Mutations of a minibinder against an Rrf2 family transcriptional regulator

An arginine projecting from a helix, ringed by acidic binder side chains in the starting complex, is the most distinctive residue of this site. The target is an Rrf2 family transcriptional regulator from Actinomycetes, and the binder is a helical protein of 93 residues. Structures and changes in binding alike are computed, with nothing measured in the lab.

Target sequence: MSGRASTHFSVAVHVLTYLAGRGGGRAVSSDELSESANVHPVYIRQVLAPLRDAQIVRARRGAHGGWELARHSADIHLDEIFDLTTSEEPMLATHGPSPECSVGREISGILSTLQADVASAVRARLRERTVEGLVSDALLAASNRARQQTDVHPAGVAATRLP

Starting binder sequence: DDDDEEIEKIVRLLEELYELVLELFAEGEEENEDEFADEAEKFLDSVDFEDLEEIAEGDEDLYKIFQELNMFLDAVDFGYDWEEYIEEYIEEN

In silico complex, binder last:
């Protein structure tokens, strides 16, 4: 088990955001996703497998087949993606304290509670975000970049619609 | 050394999968595609490809075998004619 659980999550989020934004309702090939995420197509399939089982993505059949979202991007929350793509390894590494020491016996329970609190906080923060929100953030960021280049000549009137 | 043993295990599993292909298609051609696809997906699920890429960096033959297996599975999933799909890839590469 490698320490690359975050890579599965980040690639899943990348693919889902790509399907929601650039895909625009068309099916997207594994090669296109692989090129965009810069990973092997088998890795794309492995990342998508749990998402497919959870009916977040599906394979569209036919001459223009490929991967597509099976849910509206506004209904895909990042905590669900996190749970589907990460191992159950604790986020905080712990040592193996001596059970013959009274501190060792007590600290295991305290660290277990702390690990649960951290995991709960991470999931709560991720639950606030959706794939639709990520697409919107990316479009806003791209729009700001384009305006900043035009704002070299003072024409930045539309900036007030930014959050 | 441990990386070499992991690669050797993966190669043996790929050879077992290839032997399954020969067995299934020798007994019944088209009706065996779904059965082979199921076994191939189980095999791919058993391999951490992220670890394999790190271990097998620079092994073009191994990389290509996995790519071709994935193309077959994509063709099954998307309803392509897999022989035609793979032949077009080979002609382009």
């Amino acid at each position: 088990m490698s320490g690359r659980a975050s890579t599965h999550f980040s690639v899943a989020v990348h693919v889902l955001t790509y399907l929601a934004g650039r895909g625009g309702g068309r099916a997207v090939s594994s090669d296109e996703l692989s090129e965009s995420a810069n990973v092997h197509p088998v890795y794309i399939r492995q990342v998508l497998a749990p998402l497919r089982d959870a009916q977040i993505v599906r394979a569209r059949r036919g001459a223009h087949g490929g991967w597509e979202l099976a849910r509206h991007s506004a209904d895909i929350h990042l905590d669900e993606i996190f749970d589907l793509t990460t191992s159950e390894e604790p986020m905080l590494a712990t040592h193996g304290p001596s059970p013959e020491c009274s501190v060792g016996r007590e600290i295991s329970g305290i660290l277990s509670t702390l690990q649960a609190d951290v995991a709960s906080a991470v999931r709560a923060r991720l639950r606030e975000r959706t794939v639709e929100g990520l697409v919107s953030d990316a479009l806003l960021a791209a729009s700001n970049r384009a305006r900043q280049q035009t704002d070299v000549h003072p024409a930045g009137v539309a900036a007030t619609r930014l959050p | 050394d441990d990386d070499d043993e992991e690669i050797e295990k993966i190669v043996r599993l790929l050879e077992e999968l290839y032997e399954l292909v020969l067995e299934l298609f020798a007994e019944g051609e088209e009706e065996n595609e779904d059965e082979f696809a199921d076994e191939a997906e189980k095999f791919l699920d058993s391999v951490d490809f992220e670890d394999l890429e790190e271990i097998a960096e620079g092994d073009e033959d191994l990389y290509k075998i996995f790519q071709e297996l994935n193309m077959f599975l994509d063709a099954v999933d998307f309803g392509y004619d897999w022989e035609e799909y793979i032949e077009e890839y080979i002609e382009e590469n």

The arginine is target Arg45, which initially forms salt bridges with binder Glu41, Asp74 and Asp77. Nearby, target His40, Pro41, Val42 and Tyr43 form a patch covered by the binder's third and fourth helices, while binder Phe78 lies against the target's strand and loop segment from Ala59 to Trp67. All mutations are in the binder. Each variant is built on the baseline, the best design up to that point, and compared with it.

1. With V47S, the interaction with the target is predicted to suffer. Binder Val47, in the loop before helix 3, hydrogen bonds through its backbone to target Gln46. Serine keeps no persistent target contact, although binder Phe49 now packs against Gln46. Since the lost bond belongs to the main chain, the branched valine probably helps by holding the loop in a suitable shape. Val47 stays.

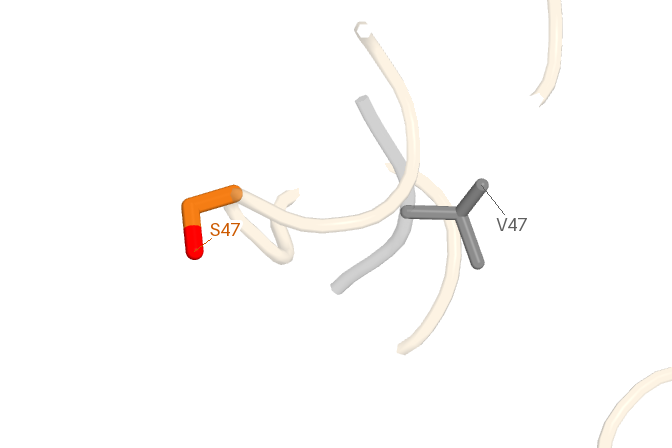
V47S, with the old binder laid onto the new pose and no target residue near enough to draw; close-ups show the old side chain in gray, the new in orange and target residues in blue. Throughout, dashed lines are the polar contacts of just the one model drawn; the text follows the consensus of the predictions, so the two can differ.

2. In the E53L/Y80H variant, the modelled interaction is weakened. Binder Glu53 in helix 3 has no regular partner, and leucine there only grazes target His40. In the loop after helix 4, histidine trades the hydrogen bond from Tyr80 to the backbone of target Gly65 for one to the backbone of Gly62. Binder Glu50 gains contacts with target Ser6, and binder Phe66 with His40, but the salt bridge from Glu41 to Arg45 disappears. These losses may outweigh the gains, though neither mutation can be blamed individually. Both are dropped.

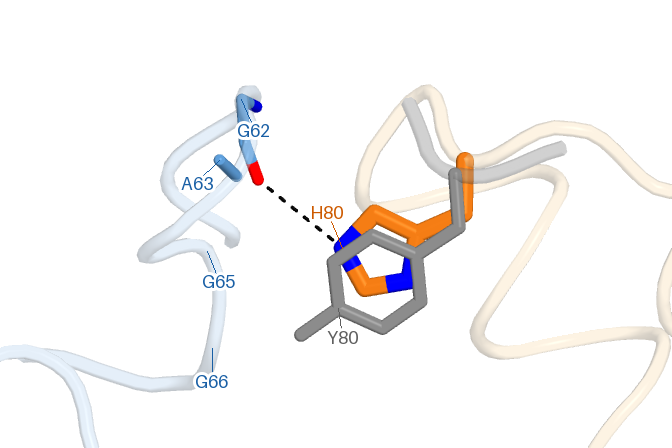
Y80H, shown with target Gly62, Ala63, Gly65 and Gly66.

3. For D77P, the computed verdict is a large loss. Binder Asp77 in helix 4 bridges target Arg45 and Arg52, and its backbone hydrogen bonds to Arg61. With proline, no reliable binding arrangement emerges. Proline removes the negative charge and also tends to distort a helix, so either effect could contribute. The aspartate is kept.

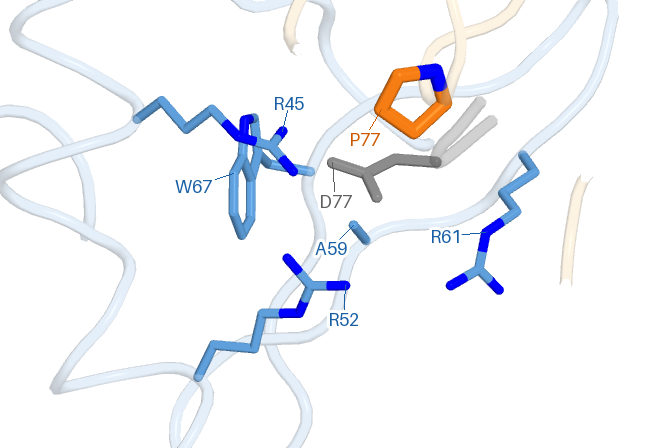
D77P, shown with target Arg45, Arg52, Ala59, Arg61 and Trp67.

4. In the modelled complex, the Y85N variant binds less favorably than the baseline. Neither residue at this position in binder helix 5 holds a lasting contact with the target, and the only change elsewhere is new packing of binder Leu44 against target Val42. The contacts do not explain the result, and the mutation is discarded.

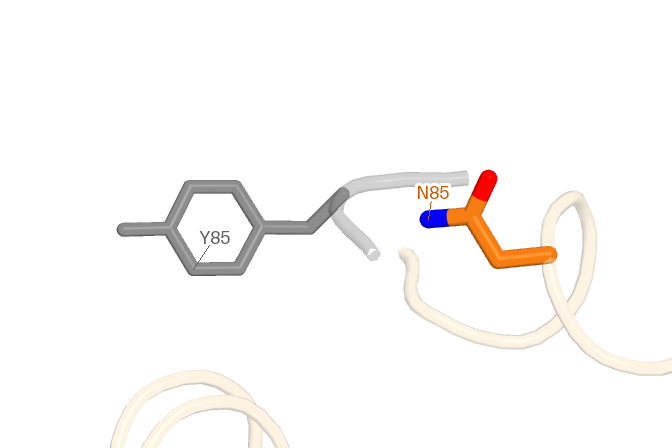
Y85N, with the old binder laid onto the new pose and no target residue near enough to draw.

5. D51K/F78I is expected to weaken the complex severely. Binder Asp51 in helix 3 has no stable target contact. Phe78 in helix 4, however, packs against target Ala59, Gly65, Gly66 and Trp67 and shares a main-chain hydrogen bond with Gly62. The variant cannot be placed on the target with confidence. A flat ring suits the exposed backbone of glycines better than a branched isoleucine does, making F78I the likelier cause, but the charge reversal at 51 is not tested separately. Neither is retained.

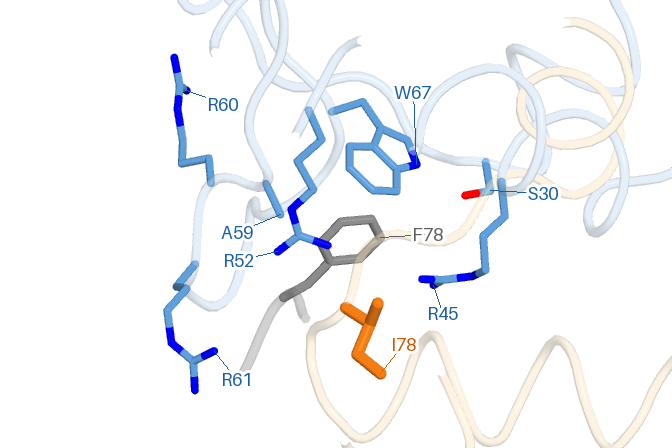
F78I, with the variant laid onto the earlier design's pose, beside target Ser30, Arg45, Arg52, Ala59, Arg60, Arg61 and Trp67.

6. With D77N, the predicted interaction suffers heavily. Asparagine is close to aspartate in size and can still hydrogen bond, yet it cannot form salt bridges with target Arg45 and Arg52, and again no dependable pose is found. Taken with the proline result, this points to the negative charge as the essential feature of binder position 77. The baseline is unchanged.

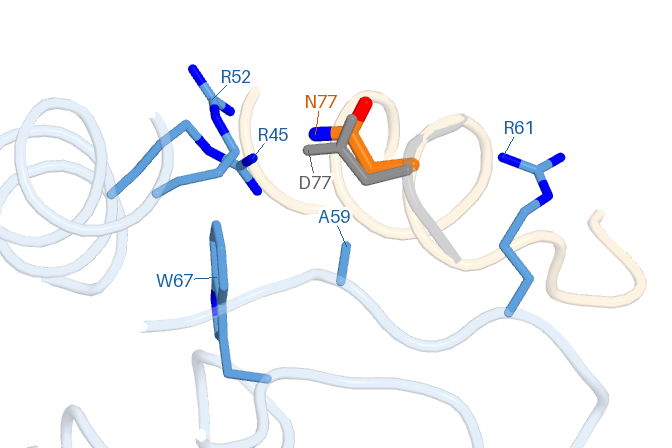
D77N, shown with target Arg45, Arg52, Ala59, Arg61 and Trp67.

7. In the F49Y/F66M variant, the predicted interaction is strengthened. Binder Phe49 in helix 3 covers target His40, Val42 and Tyr43 and makes a backbone hydrogen bond to Gln46, whereas tyrosine keeps only the packing against Tyr43. In helix 4, Phe66 touches Val42 alone, while methionine reaches both His40 and Val42. Binder Leu44 also settles against Val42. The flexible methionine may fill space that the ring at 49 vacates, but the credit cannot be divided between the two mutations. The pair becomes the new baseline.

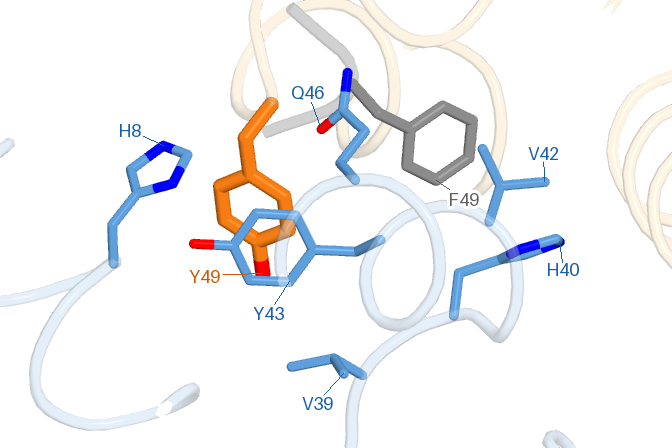
F49Y, shown with target His8, Val39, His40, Val42, Tyr43 and Gln46.

8. For N70A, the computed verdict is a gain. In the baseline, binder Asn70 in helix 4 rests on target Pro41 and hydrogen bonds to Arg45. Alanine gives up that bond and packs against both Pro41 and Val42. Elsewhere, binder Leu52 reaches Val42, the backbone of binder Gln67 bonds to His40, and binder Asp74 bonds to the backbone of target Ser30. A small, nonpolar, helix-favoring residue plausibly lets helix 4 seat more snugly on this hydrophobic spot. N70A is carried forward.

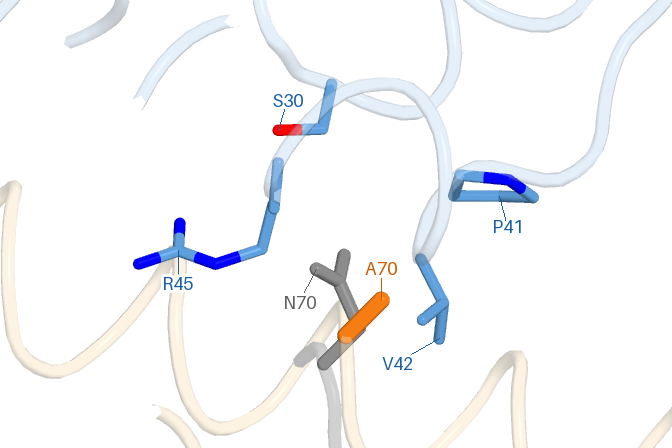
N70A, shown with target Ser30, Pro41, Val42 and Arg45.

9. In the modelled complex, the Y63F variant binds about as favorably as the baseline. Both residues, in binder helix 4, pack against target His40 and hydrogen bond to it through the backbone. Neither contact uses the tyrosine hydroxyl, which therefore appears dispensable. With no advantage to the change, Tyr63 remains.

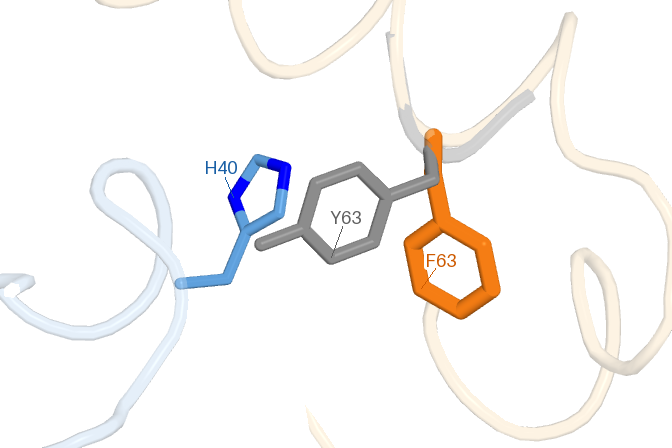
Y63F, shown with target His40.

10. Y49L is expected to weaken the complex. In the current baseline, binder Tyr49 packs against target Thr7 and Tyr43, and leucine touches the same two residues. The identity of the partners thus does not account for the difference. A smaller aliphatic side chain may simply offer less surface to Tyr43 than an aromatic ring does. The mutation is not adopted.

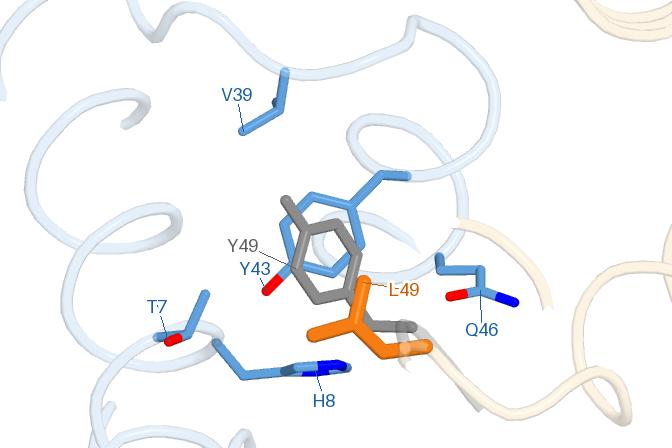
Y49L, shown with target Thr7, His8, Val39, Tyr43 and Gln46.

11. With E41D/Y85H, the predicted interaction is essentially unaffected. Aspartate at position 41 in binder helix 2 preserves the salt bridge to target Arg45 despite its shorter reach. Histidine at 85 loses only the marginal contact that Tyr85 now makes with target Ser29. Either acid seems to serve at 41, although the two mutations are assessed only together. The baseline stands.

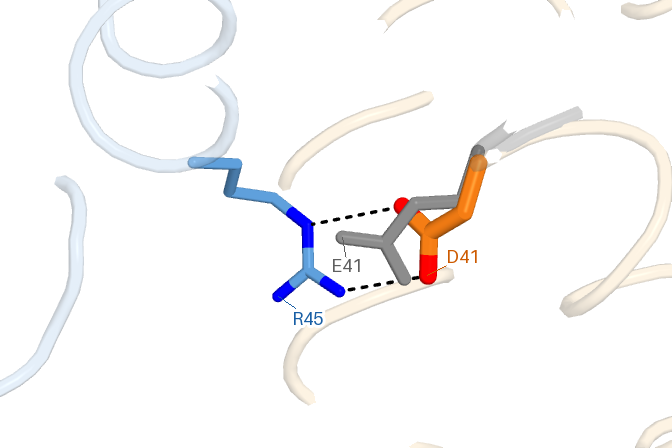
E41D, shown with target Arg45.

12. In the Y49W variant, the modelled interaction is strengthened. Where binder Tyr49 touches target Thr7 and Tyr43, tryptophan spreads across His40, Val42, Tyr43 and Gln46. The contacts of binder Leu52 with Val42 and of Gln67 with His40 are lost, but the broad indole ring apparently more than compensates. The order of tryptophan, then tyrosine, then leucine suggests that this patch rewards a large aromatic surface. Y49W joins the baseline.

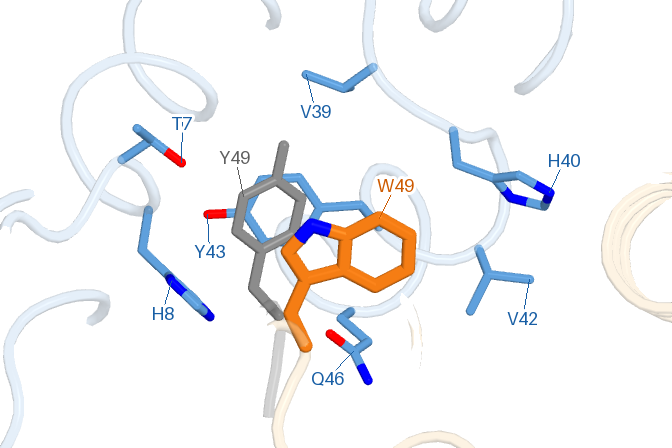
Y49W, shown with target Thr7, His8, Val39, His40, Val42, Tyr43 and Gln46.

13. For L69I, the computed verdict is a loss. Neither side chain at this position in binder helix 4 engages the target consistently, but binder Asp74 stops packing against target Ser30. The effect is probably indirect: isoleucine branches close to the backbone and may disturb the helix that carries much of the interface. Leu69 is retained.

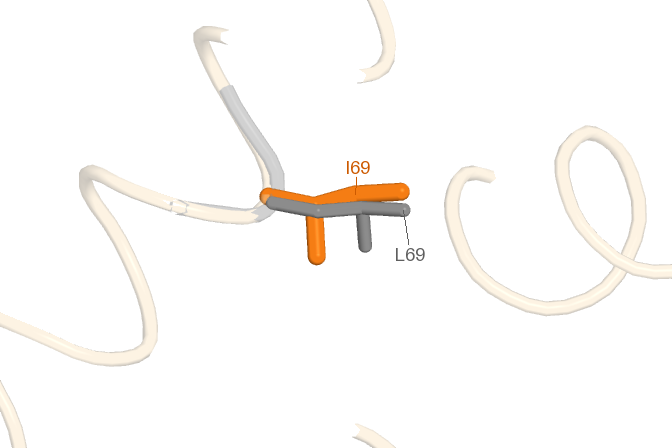
L69I, with no target residue near enough to draw.

14. In the modelled complex, the L73F variant binds far less favorably than the baseline. Binder Leu73 in helix 4 packs against target Arg45, and so does phenylalanine, leaving the size of the drop unexplained by the contacts. One possibility is that the larger, rigid ring crowds an arginine that must also meet three carboxylates. The leucine stays.

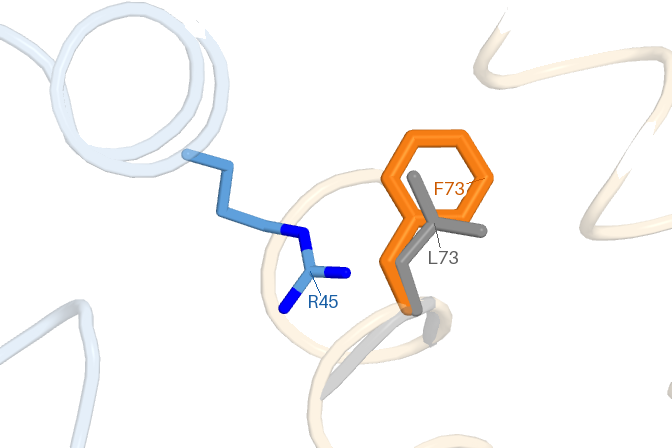
L73F, shown with target Arg45.

15. E50D is expected to weaken the complex. Binder Glu50 in helix 3 both packs against target Arg4 and forms a salt bridge with it. Aspartate keeps the salt bridge but loses the packing, suggesting that the extra methylene of glutamate matters here in addition to its charge. The mutation is set aside.

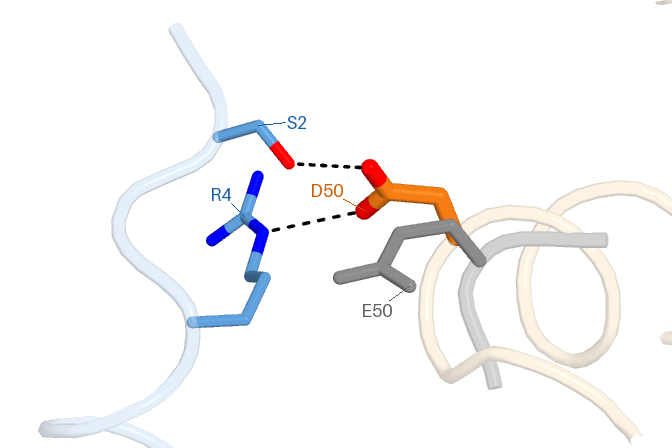
E50D, shown with target Ser2 and Arg4.

The best design overall is the variant from paragraph 12, which differs from the start by F49W/F66M/N70A. It is predicted to bind far better than the starting design, and its interface is modelled with confidence.

Final binder sequence: DDDDEEIEKIVRLLEELYELVLELFAEGEEENEDEFADEAEKFLDSVDWEDLEEIAEGDEDLYKIMQELAMFLDAVDFGYDWEEYIEEYIEEN

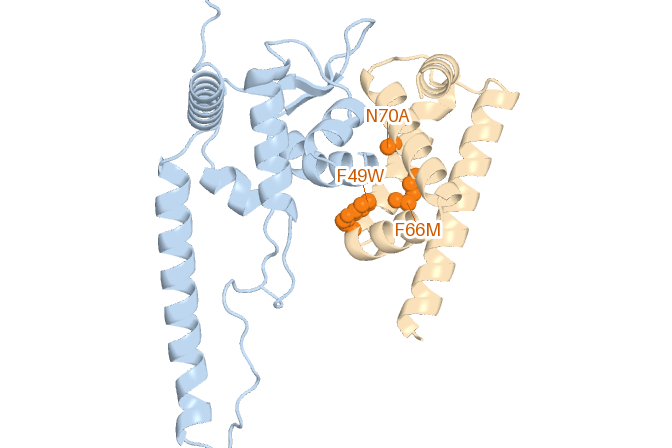
The whole final complex, with the target in pale blue, the binder in pale orange and the side chains that differ from the start as orange spheres.

The predictions favor a binder that meets this target's arginines with acids. Asp77, between target Arg45 and Arg52, has the strongest support, since even its neutral amide counterpart is strongly disfavored. Binder Asp74, never mutated, links Arg45 and Ser30. Position 41 appears to accept either acid, while position 50 prefers the longer glutamate against target Arg4.

Over the target patch from His40 to Tyr43, the predictions favor nonpolar packing matched to the available space: a large aromatic at binder position 49, a small alanine at 70, and tyrosine or phenylalanine at 63. Methionine at 66 fits this picture but is supported only as part of a pair. Phe78 against the target's glycine-rich loop also appears worth keeping, again on evidence from a double mutant.

The changes to avoid, on these predictions, are loss of charge at binder position 77, phenylalanine at 73, leucine at 49 and a shorter acid at 50. Serine at 47, isoleucine at 69 and asparagine at 85 are also disfavored, so side chains with little direct target contact cannot be assumed free to vary.